# Shaping a minibinder against a DUF4258 domain-containing protein

A lone tyrosine marks the binding site on this target, a DUF4258 domain-containing protein. The site also takes in a leucine-rich helix and several charged loop residues. All structures and binding effects described here were computed, and none was measured.

The target sequence: MSKNLQSTCKKKNKENQRRGKRNRQRGAELQRLAVNTAKGYELEAFNRDRGGAQHEMGDVEIEGKYYGCKRRKTIATWVKPEKQEIGVVIREDRGEPYMVVPLDHYCLLLSLIKNTV

The starting binder, 66 residues long: NRLDRTRSFVDKYVAGRPGLRATVEPVPLSDSDDSTVYLVTIRFYDADDEDGEPLSTYTIRVRVRR

Predicted starting complex, target first:
């Protein structure tokens, strides 16, 4: 008696489609979070999703500047600032340094700059 | 006014962080016919460290029109 291999293939394709949809939804959620966070500080912000392809400069625009959004289930604990830290300076060996800053702190700083004389 | 907006943004930021508190201290620097400029000092503290130094301090100038 042969097994129905087509039923197994249809199940895998359905799971792949569901996985793809969840990944796109998770990406879109981060973009919305970033825009809404910025708007909470009265910053002009727009979702510029690359999947929609209107603008190739980035995923999110805040006050005329462009940002990428990357979402993972987890990120390393050592890149997250401690309570007393503004951010974490990171680099690869021989690489350029980067700053990891909480999103809402960055938006606060932008709003303070916008409010100053 | 921009001073009220500054207070609101600081309050919003602190509301999302239960172990943090902040102060916003405006001091008038100058007056003109239609506005006052304030030097605004913003200090963040560990809410659990009553006697501690500020974790961070920001100083900005804010113009408020009459």
């Amino acid at each position: 008696m042969s097994k129905n291999l087509q039923s197994t293939c249809k199940k895998k394709n359905k799971e792949n489609q569901r996985r793809g949809k969840r990944n796109r939804q998770r990406g879109a959620e981060l973009q919305r979070l970033a825009v809404n966070t910025a708007k909470g500080y009265e910053l002009e912000a727009f979702n510029r999703d690359r999947g929609g392809a209107q603008h190739e400069m980035g995923d999110v625009e805040i006050e005329g500047k462009y940002y990428g959004c990357k979402r993972r289930k987890t990120i390393a604990t050592w890149v997250k600032p401690e309570k007393q830290e503004i951010g974490v300076v990171i680099r690869e060996d021989r690489g350029e340094p980067y700053m990891v800053v909480p999103l809402d702190h960055y938006c606060l700083l932008l709003s303070l700059i916008k409010n100053t004389v | 006014n921009r001073l009220d907006r500054t207070r609101s943004f600081v309050d919003k930021y602190v509301a999302g962080r239960p172990g943090l508190r902040a102060t916003v201290e405006p001091v008038p620097l100058s007056d003109s016919d239609d506005s006052t400029v304030y030097l605004v000092t913003i200090r963040f503290y560990d809410a659990d460290d009553e006697d501690g130094e500020p974790l961070s301090t920001y100083t900005i100038r804010v113009r408020v029109r009459r």

At the start, the binder's first helix lay against target Tyr41, Glu42 and the helix running from Asp104 to Asn115. Its strands reached target Lys83, Gln84, the helical leucines and the end of the chain. Each mutant was made from, and compared with, the best binder so far, called the parent sequence.

## 1. Positions 60 and 61

Changing isoleucine 60 to leucine and arginine 61 to proline, both in the binder's third strand, was predicted to be neutral. Leu60 still touched target Leu112 and added Thr116. Pro61 kept the backbone pairing with target Val117 but lost the hydrogen bond to Thr116. Elsewhere, binder Arg2 gained contacts and Phe44 left target Leu108, so these shifts may have cancelled. The parent sequence stayed.

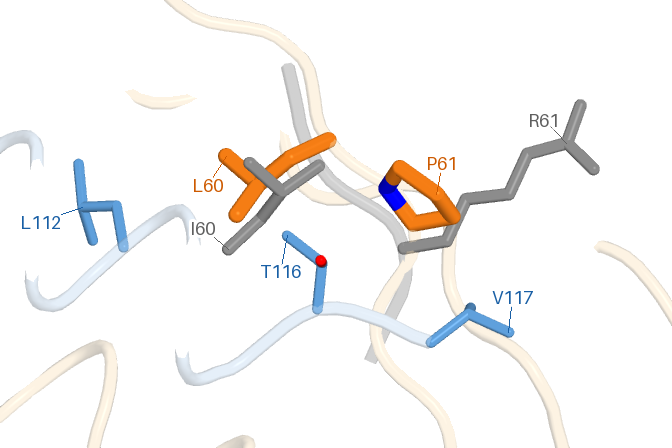
Isoleucine 60 to leucine and arginine 61 to proline near target Leu112, Thr116 and Val117, with old side chains gray, new ones orange and target residues blue. Throughout, dashed lines are the polar contacts of just the one model drawn; a bond that most other predictions lack is treated as absent in the text.

## 2. Position 12

Lysine 12 to glutamate, in the first helix, ranked worse and was dropped. The lysine had rested against target Gly40 and Tyr41, whereas the mutant could not be placed reliably. A negative charge may be unwelcome so near target Glu42.

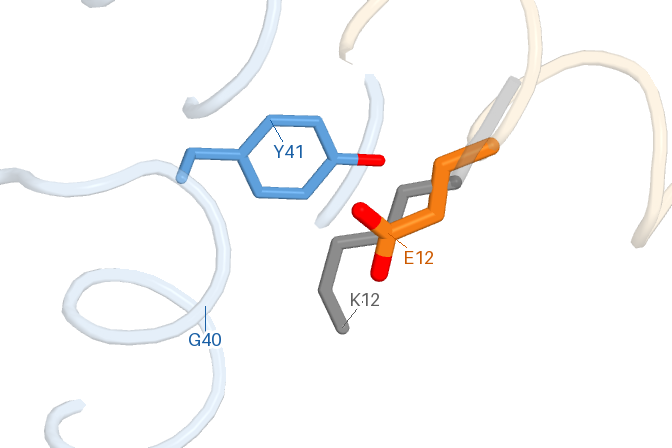
Lysine 12 to glutamate beside target Gly40 and Tyr41.

## 3. Position 9

Phenylalanine 9 to leucine left predicted binding about the same and was not kept. This helix residue still met target Tyr41 and Ser111, although it no longer reached Glu42. An aromatic ring seemed dispensable when another hydrophobic side chain took its place.

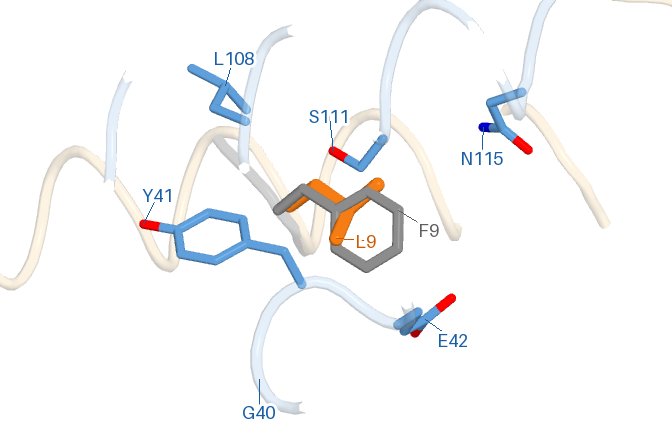
Phenylalanine 9 to leucine among target Tyr41, Glu42 and Ser111.

## 4. Position 61

Arginine 61 to leucine was predicted to be neutral, leaving the parent sequence in place. Like proline, leucine lost the hydrogen bond to target Thr116 but preserved backbone pairing and packing with Val117. Binder Arg5 also gained contact with target Asn115. The positive charge at position 61 appeared unnecessary.

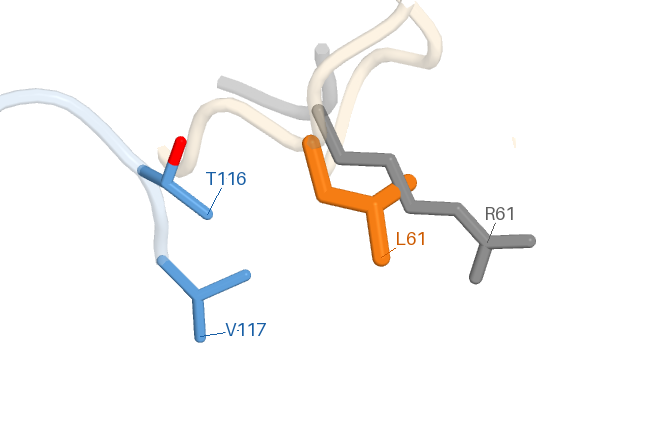
Arginine 61 to leucine next to target Thr116 and Val117.

## 5. Position 61

Arginine 61 to lysine gave a predicted loss and was discarded. No dependable binding arrangement emerged to compare with arginine's hold on target Thr116 and Val117. Since lysine retains the charge and uncharged residues had been tolerated, the contacts offered no explanation.

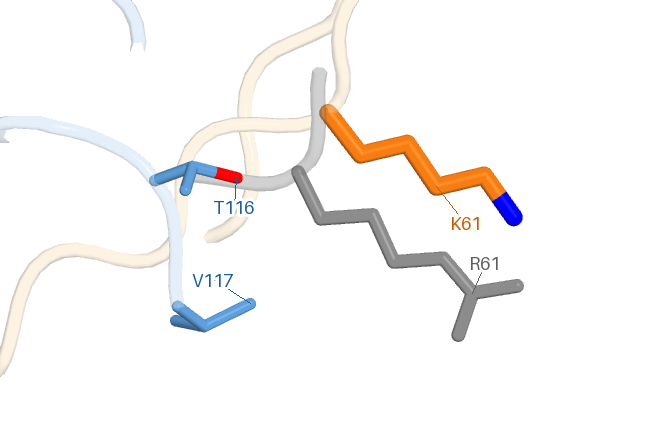
Arginine 61 to lysine, overlaid on the parent's pose near target Thr116 and Val117.

## 6. Position 9

Phenylalanine 9 to glutamine was expected to hurt binding and was set aside. The ring had covered target Tyr41, Glu42 and Ser111, but the mutant's placement was uncertain. Given leucine's tolerance, a polar amide probably suited this partly enclosed spot poorly.

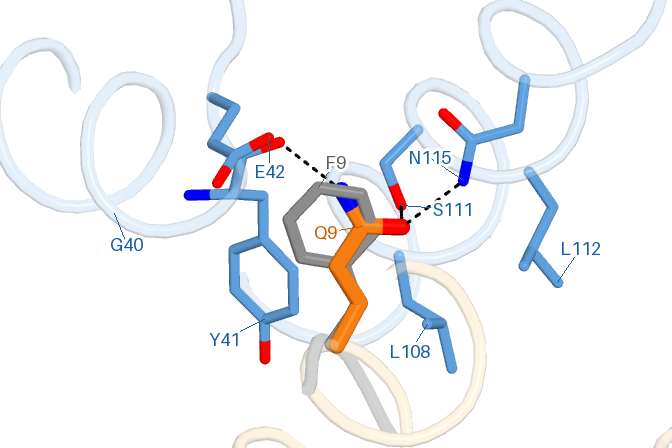
Phenylalanine 9 to glutamine near target Tyr41, Glu42, Leu108 and Ser111.

## 7. Positions 9 and 20

Together, phenylalanine 9 to valine and leucine 20 to tyrosine produced a large predicted gain, and this mutant became the parent sequence. Val9 kept target Tyr41 and Ser111 and exchanged Glu42 for the hydrophobic Leu108. In the first strand, Leu20 had made no lasting contact, but Tyr20 lay against target Lys83 and hydrogen-bonded to its backbone.

The backbone of binder Gly19 also bonded to target Lys83, while binder Arg5 reached target Asn115 and binder Tyr58 reached target Leu112. This mutant alone could not divide the credit between the mutations.

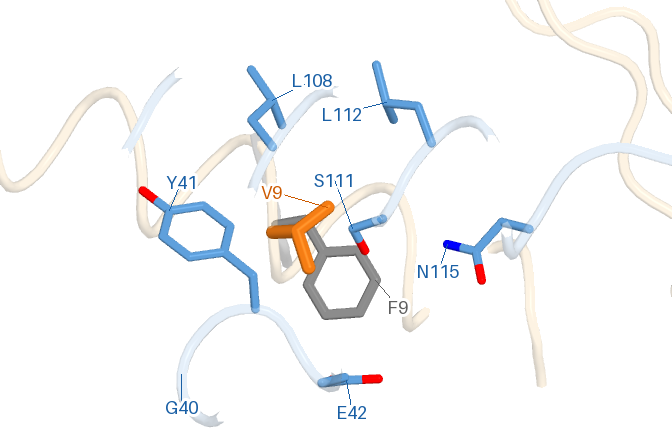
Phenylalanine 9 to valine among target Tyr41, Leu108 and Ser111.

## 8. Positions 8 and 46

Serine 8 to leucine with aspartate 46 to lysine was predicted to be deleterious, so neither was kept. Leu8 leaned on target Glu42, which serine had only grazed, while binder Arg5 lost its contacts with target Glu42 and Asn115. In the second strand, Lys46 gave up the salt bridge to target Lys83, plausibly because like charges repel. Either mutation could have been responsible.

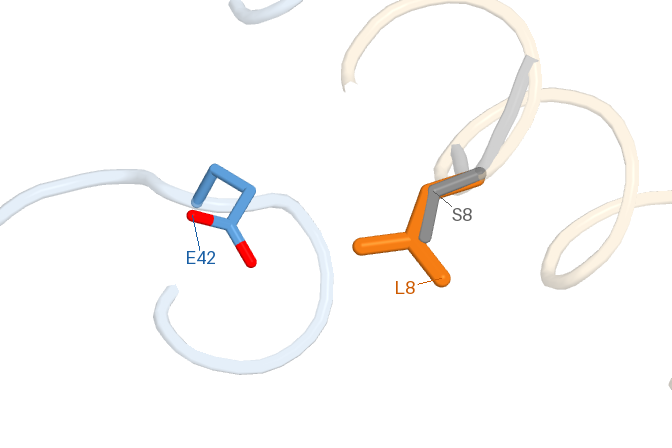
Serine 8 to leucine beside target Glu42.

## 9. Position 5

Arginine 5 to glutamine made little predicted difference and was not adopted. Glutamine still touched target Glu42 but lost the salt bridge and the contact with Asn115. New contacts, from binder Arg2 to target Asn115 and binder Val9 to target Glu42, may have compensated.

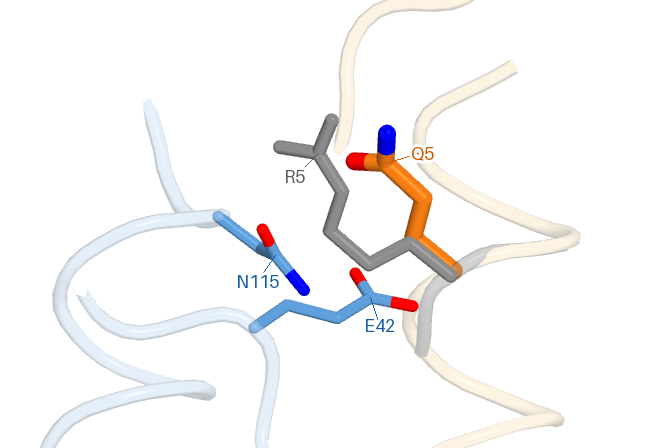
Arginine 5 to glutamine near target Glu42 and Asn115.

## 10. Position 8

Serine 8 to arginine was predicted to strengthen binding and joined the parent sequence. Where the short serine had scarcely reached target Glu42, the long, positive arginine formed a salt bridge, the likely source of the gain. Binder Arg2 also settled against target Asn115.

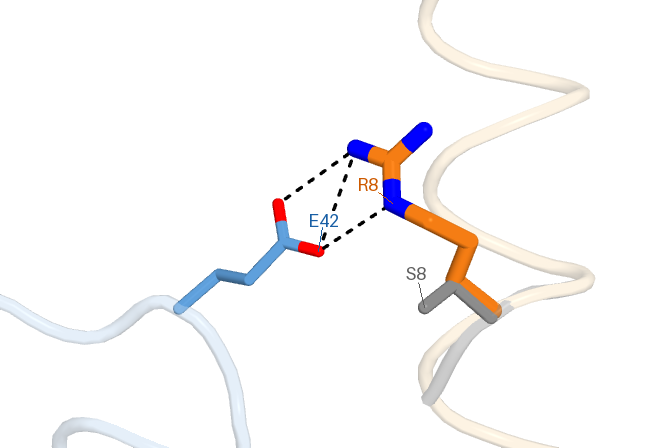
Serine 8 to arginine beside target Glu42.

## 11. Position 10

Valine 10 to tyrosine ranked far worse and was rejected. This helix valine had only brushed target Leu108, and tyrosine made no persistent contact with the target. So small a contact hardly explained the loss, though the bulky ring may have disturbed the seating of the helix.

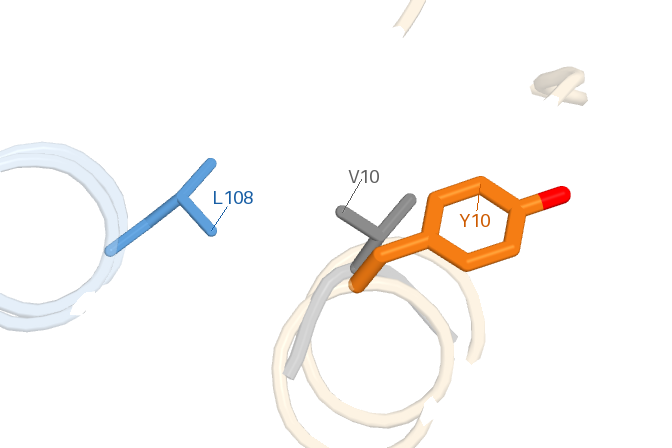
Valine 10 to tyrosine near target Leu108.

## 12. Position 10

Valine 10 to threonine brought a predicted gain and was carried forward. Threonine, much like valine in shape, remained at the fringe of target Leu108. Binder Arg61 picked up packing with target Val117, while binder Ile42 and Tyr58 lost packing with target Leu112 and His105, respectively. These shifts did not clearly account for the improvement.

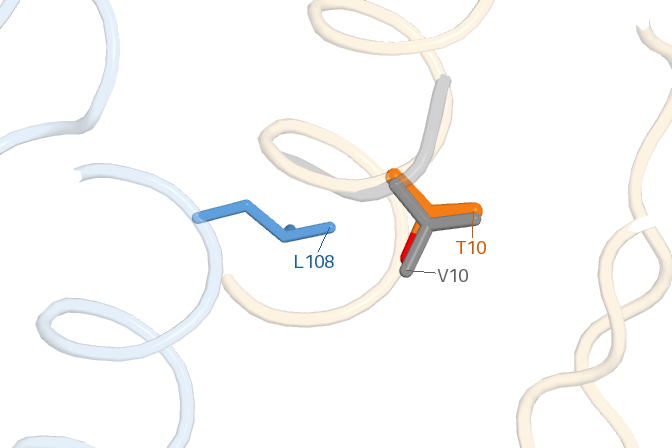
Valine 10 to threonine near target Leu108.

## 13. Positions 17 and 58

Arginine 17 to alanine plus tyrosine 58 to tryptophan caused a large predicted loss, and both were dropped. Arg17, in a binder loop, had formed a salt bridge with target Asp104. Tyr58, in the third strand, had hydrogen-bonded to target His105 and covered Leu109 and Leu112. Alanine lacks the charge and tryptophan the hydroxyl, but the mutant had no reliable pose, and their effects could not be separated.

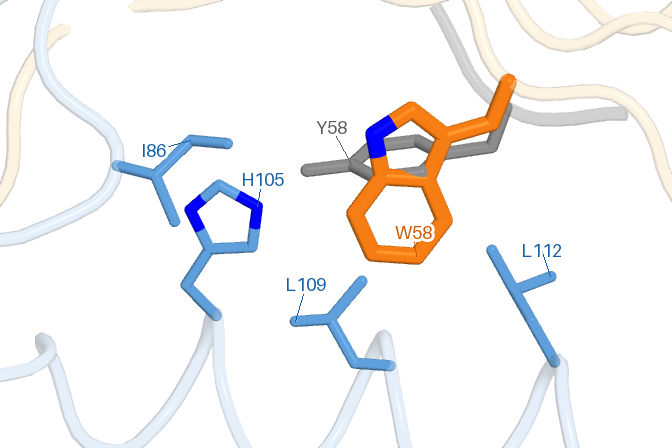
Tyrosine 58 to tryptophan, overlaid on the parent's pose near target His105, Leu109 and Leu112.

## 14. Position 6

Threonine 6 to valine was predicted to weaken binding sharply and was not retained. Valine touched target Asn115 but could not make threonine's hydrogen bond to it. Because the two residues are similar in shape, the hydroxyl probably mattered. New contacts from binder Arg2 and Ile42 did not make up the difference.

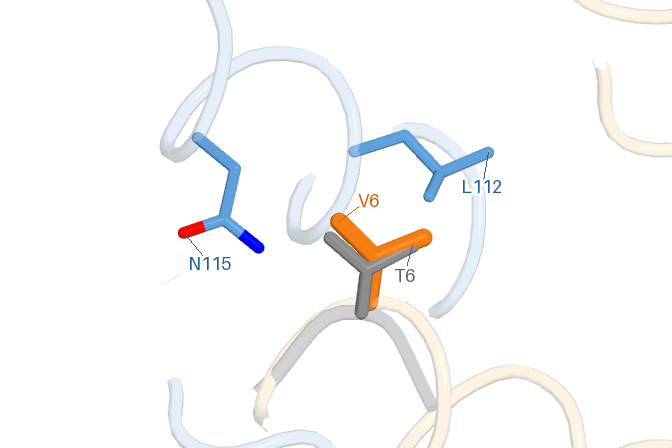
Threonine 6 to valine near target Leu112 and Asn115.

## 15. Position 46

Aspartate 46 to glutamate ranked worse, so aspartate stayed. Glutamate still touched target Lys83 but lost the salt bridge, suggesting that the extra carbon misplaced the charge. The loss came despite new hydrogen bonds from binder Arg2 to target Asn115 and binder Arg5 to target Ser111.

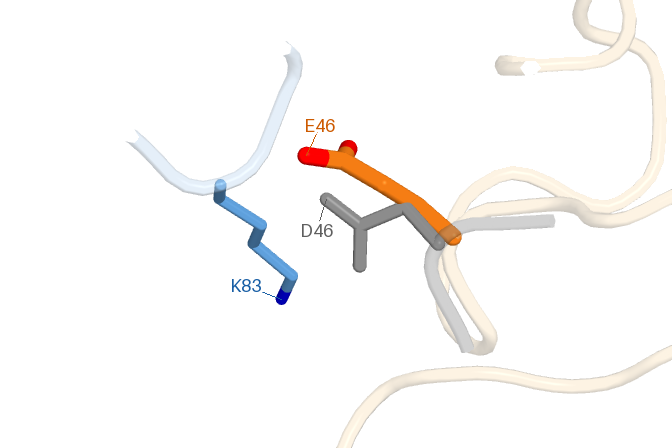
Aspartate 46 to glutamate beside target Lys83.

## 16. Position 20

Reverting tyrosine 20 to leucine was expected to hurt, and tyrosine was retained. The packing and hydrogen bond with target Lys83 disappeared. Binder Gly19 also let go of that lysine, and binder Leu55 left target Gln84, although binder Arg5 gained bonds to target Ser111. This reversal showed that Tyr20 contributed in its own right, probably by securing the loop around target Lys83.

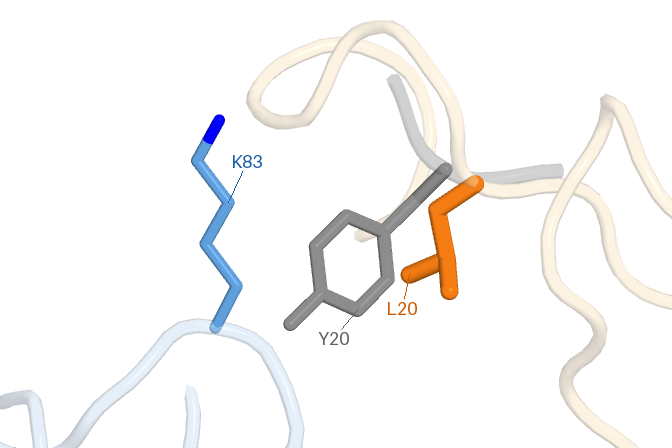
Tyrosine 20 to leucine beside target Lys83.

## 17. Position 2

Arginine 2 to alanine, at the start of the helix, was predicted to be neutral and was not taken up. Arginine had lain against target Asn115 and bonded to it through the binder's backbone, while alanine made only glancing contact. Binder Arg61 also lost its packing with target Val117. These contacts apparently added little.

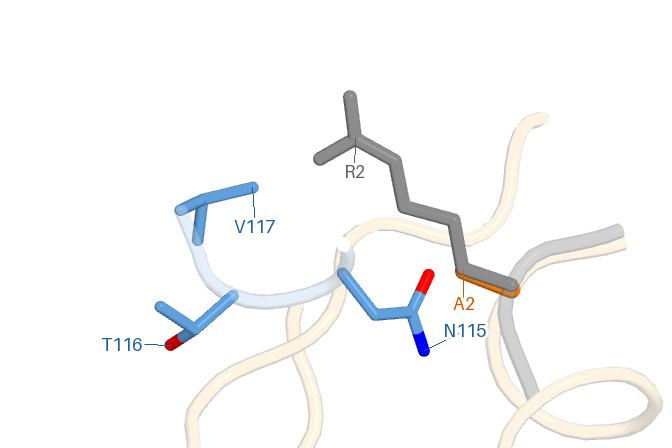
Arginine 2 to alanine near target Asn115, Thr116 and Val117.

## 18. Position 2

A predicted loss followed the change of arginine 2 to valine, which was discarded. Valine touched target Asn115 without the backbone hydrogen bond, and binder Arg61 again lost packing with target Val117. Alanine had given up the same contacts harmlessly, so a likelier cause was valine's branched side chain, which tends to fit helices less well.

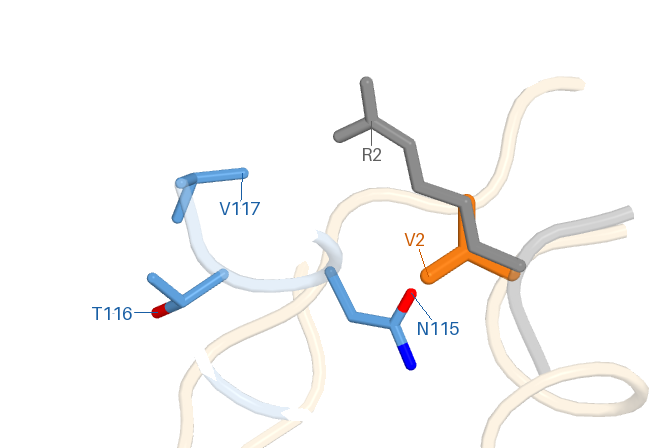
Arginine 2 to valine near target Asn115, Thr116 and Val117.

## 19. Position 17

Arginine 17 to lysine was predicted to be strongly deleterious, and the parent sequence stood. Arginine had paired with target Asp104, but the mutant could not be positioned with confidence. Positive charge alone seemed insufficient, perhaps because the salt bridge needed arginine's reach and broad guanidinium group.

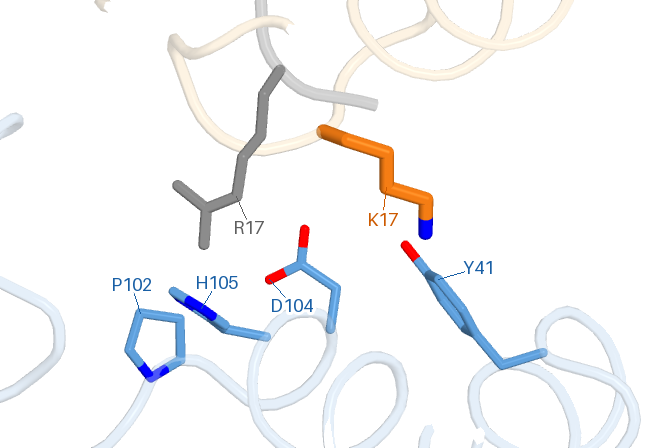
Arginine 17 to lysine, overlaid on the parent's pose near target Tyr41, Asp104 and His105.

## The resulting binder

The best design overall was mutant 12: NRLDRTRRVTDKYVAGRPGYRATVEPVPLSDSDDSTVYLVTIRFYDADDEDGEPLSTYTIRVRVRR

It combined serine 8 to arginine, phenylalanine 9 to valine, valine 10 to threonine and leucine 20 to tyrosine. It ranked far better than the starting binder, and its interface was predicted with confidence.

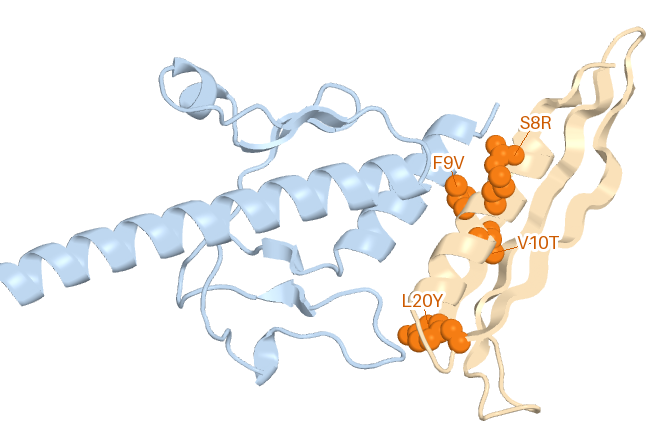
The final complex, with the target pale blue, the binder pale orange and the side chains that differ from the start as orange spheres.

## What this target wants from a binder

The predictions favored a hydrophobic center ringed by well-placed polar groups. Binder position 9, facing target Tyr41, Leu108 and Ser111, suited a hydrophobic residue, with valine in the best design. Binder Tyr13, Phe44, Tyr58 and Ile60 covered the target's helical leucines, though none was tested alone.

Around that center, the predictions favored binder Arg8 for target Glu42, Arg17 for target Asp104, and the hydroxyl of Thr6 for target Asn115. Target Lys83 was best served by binder Tyr20 and Asp46. Lysine was preferred to glutamate at binder position 12, and the compact threonine did best at position 10.

Binder positions 2, 5 and 61 were more forgiving, although valine at 2 and lysine at 61 were disfavored. The predictions also argued against glutamine at 9, a bulky ring at 10 and valine at 6. Above all, they warned against assuming that equal charges are interchangeable: lysine for arginine at 17 and glutamate for aspartate at 46 were both predicted to weaken binding.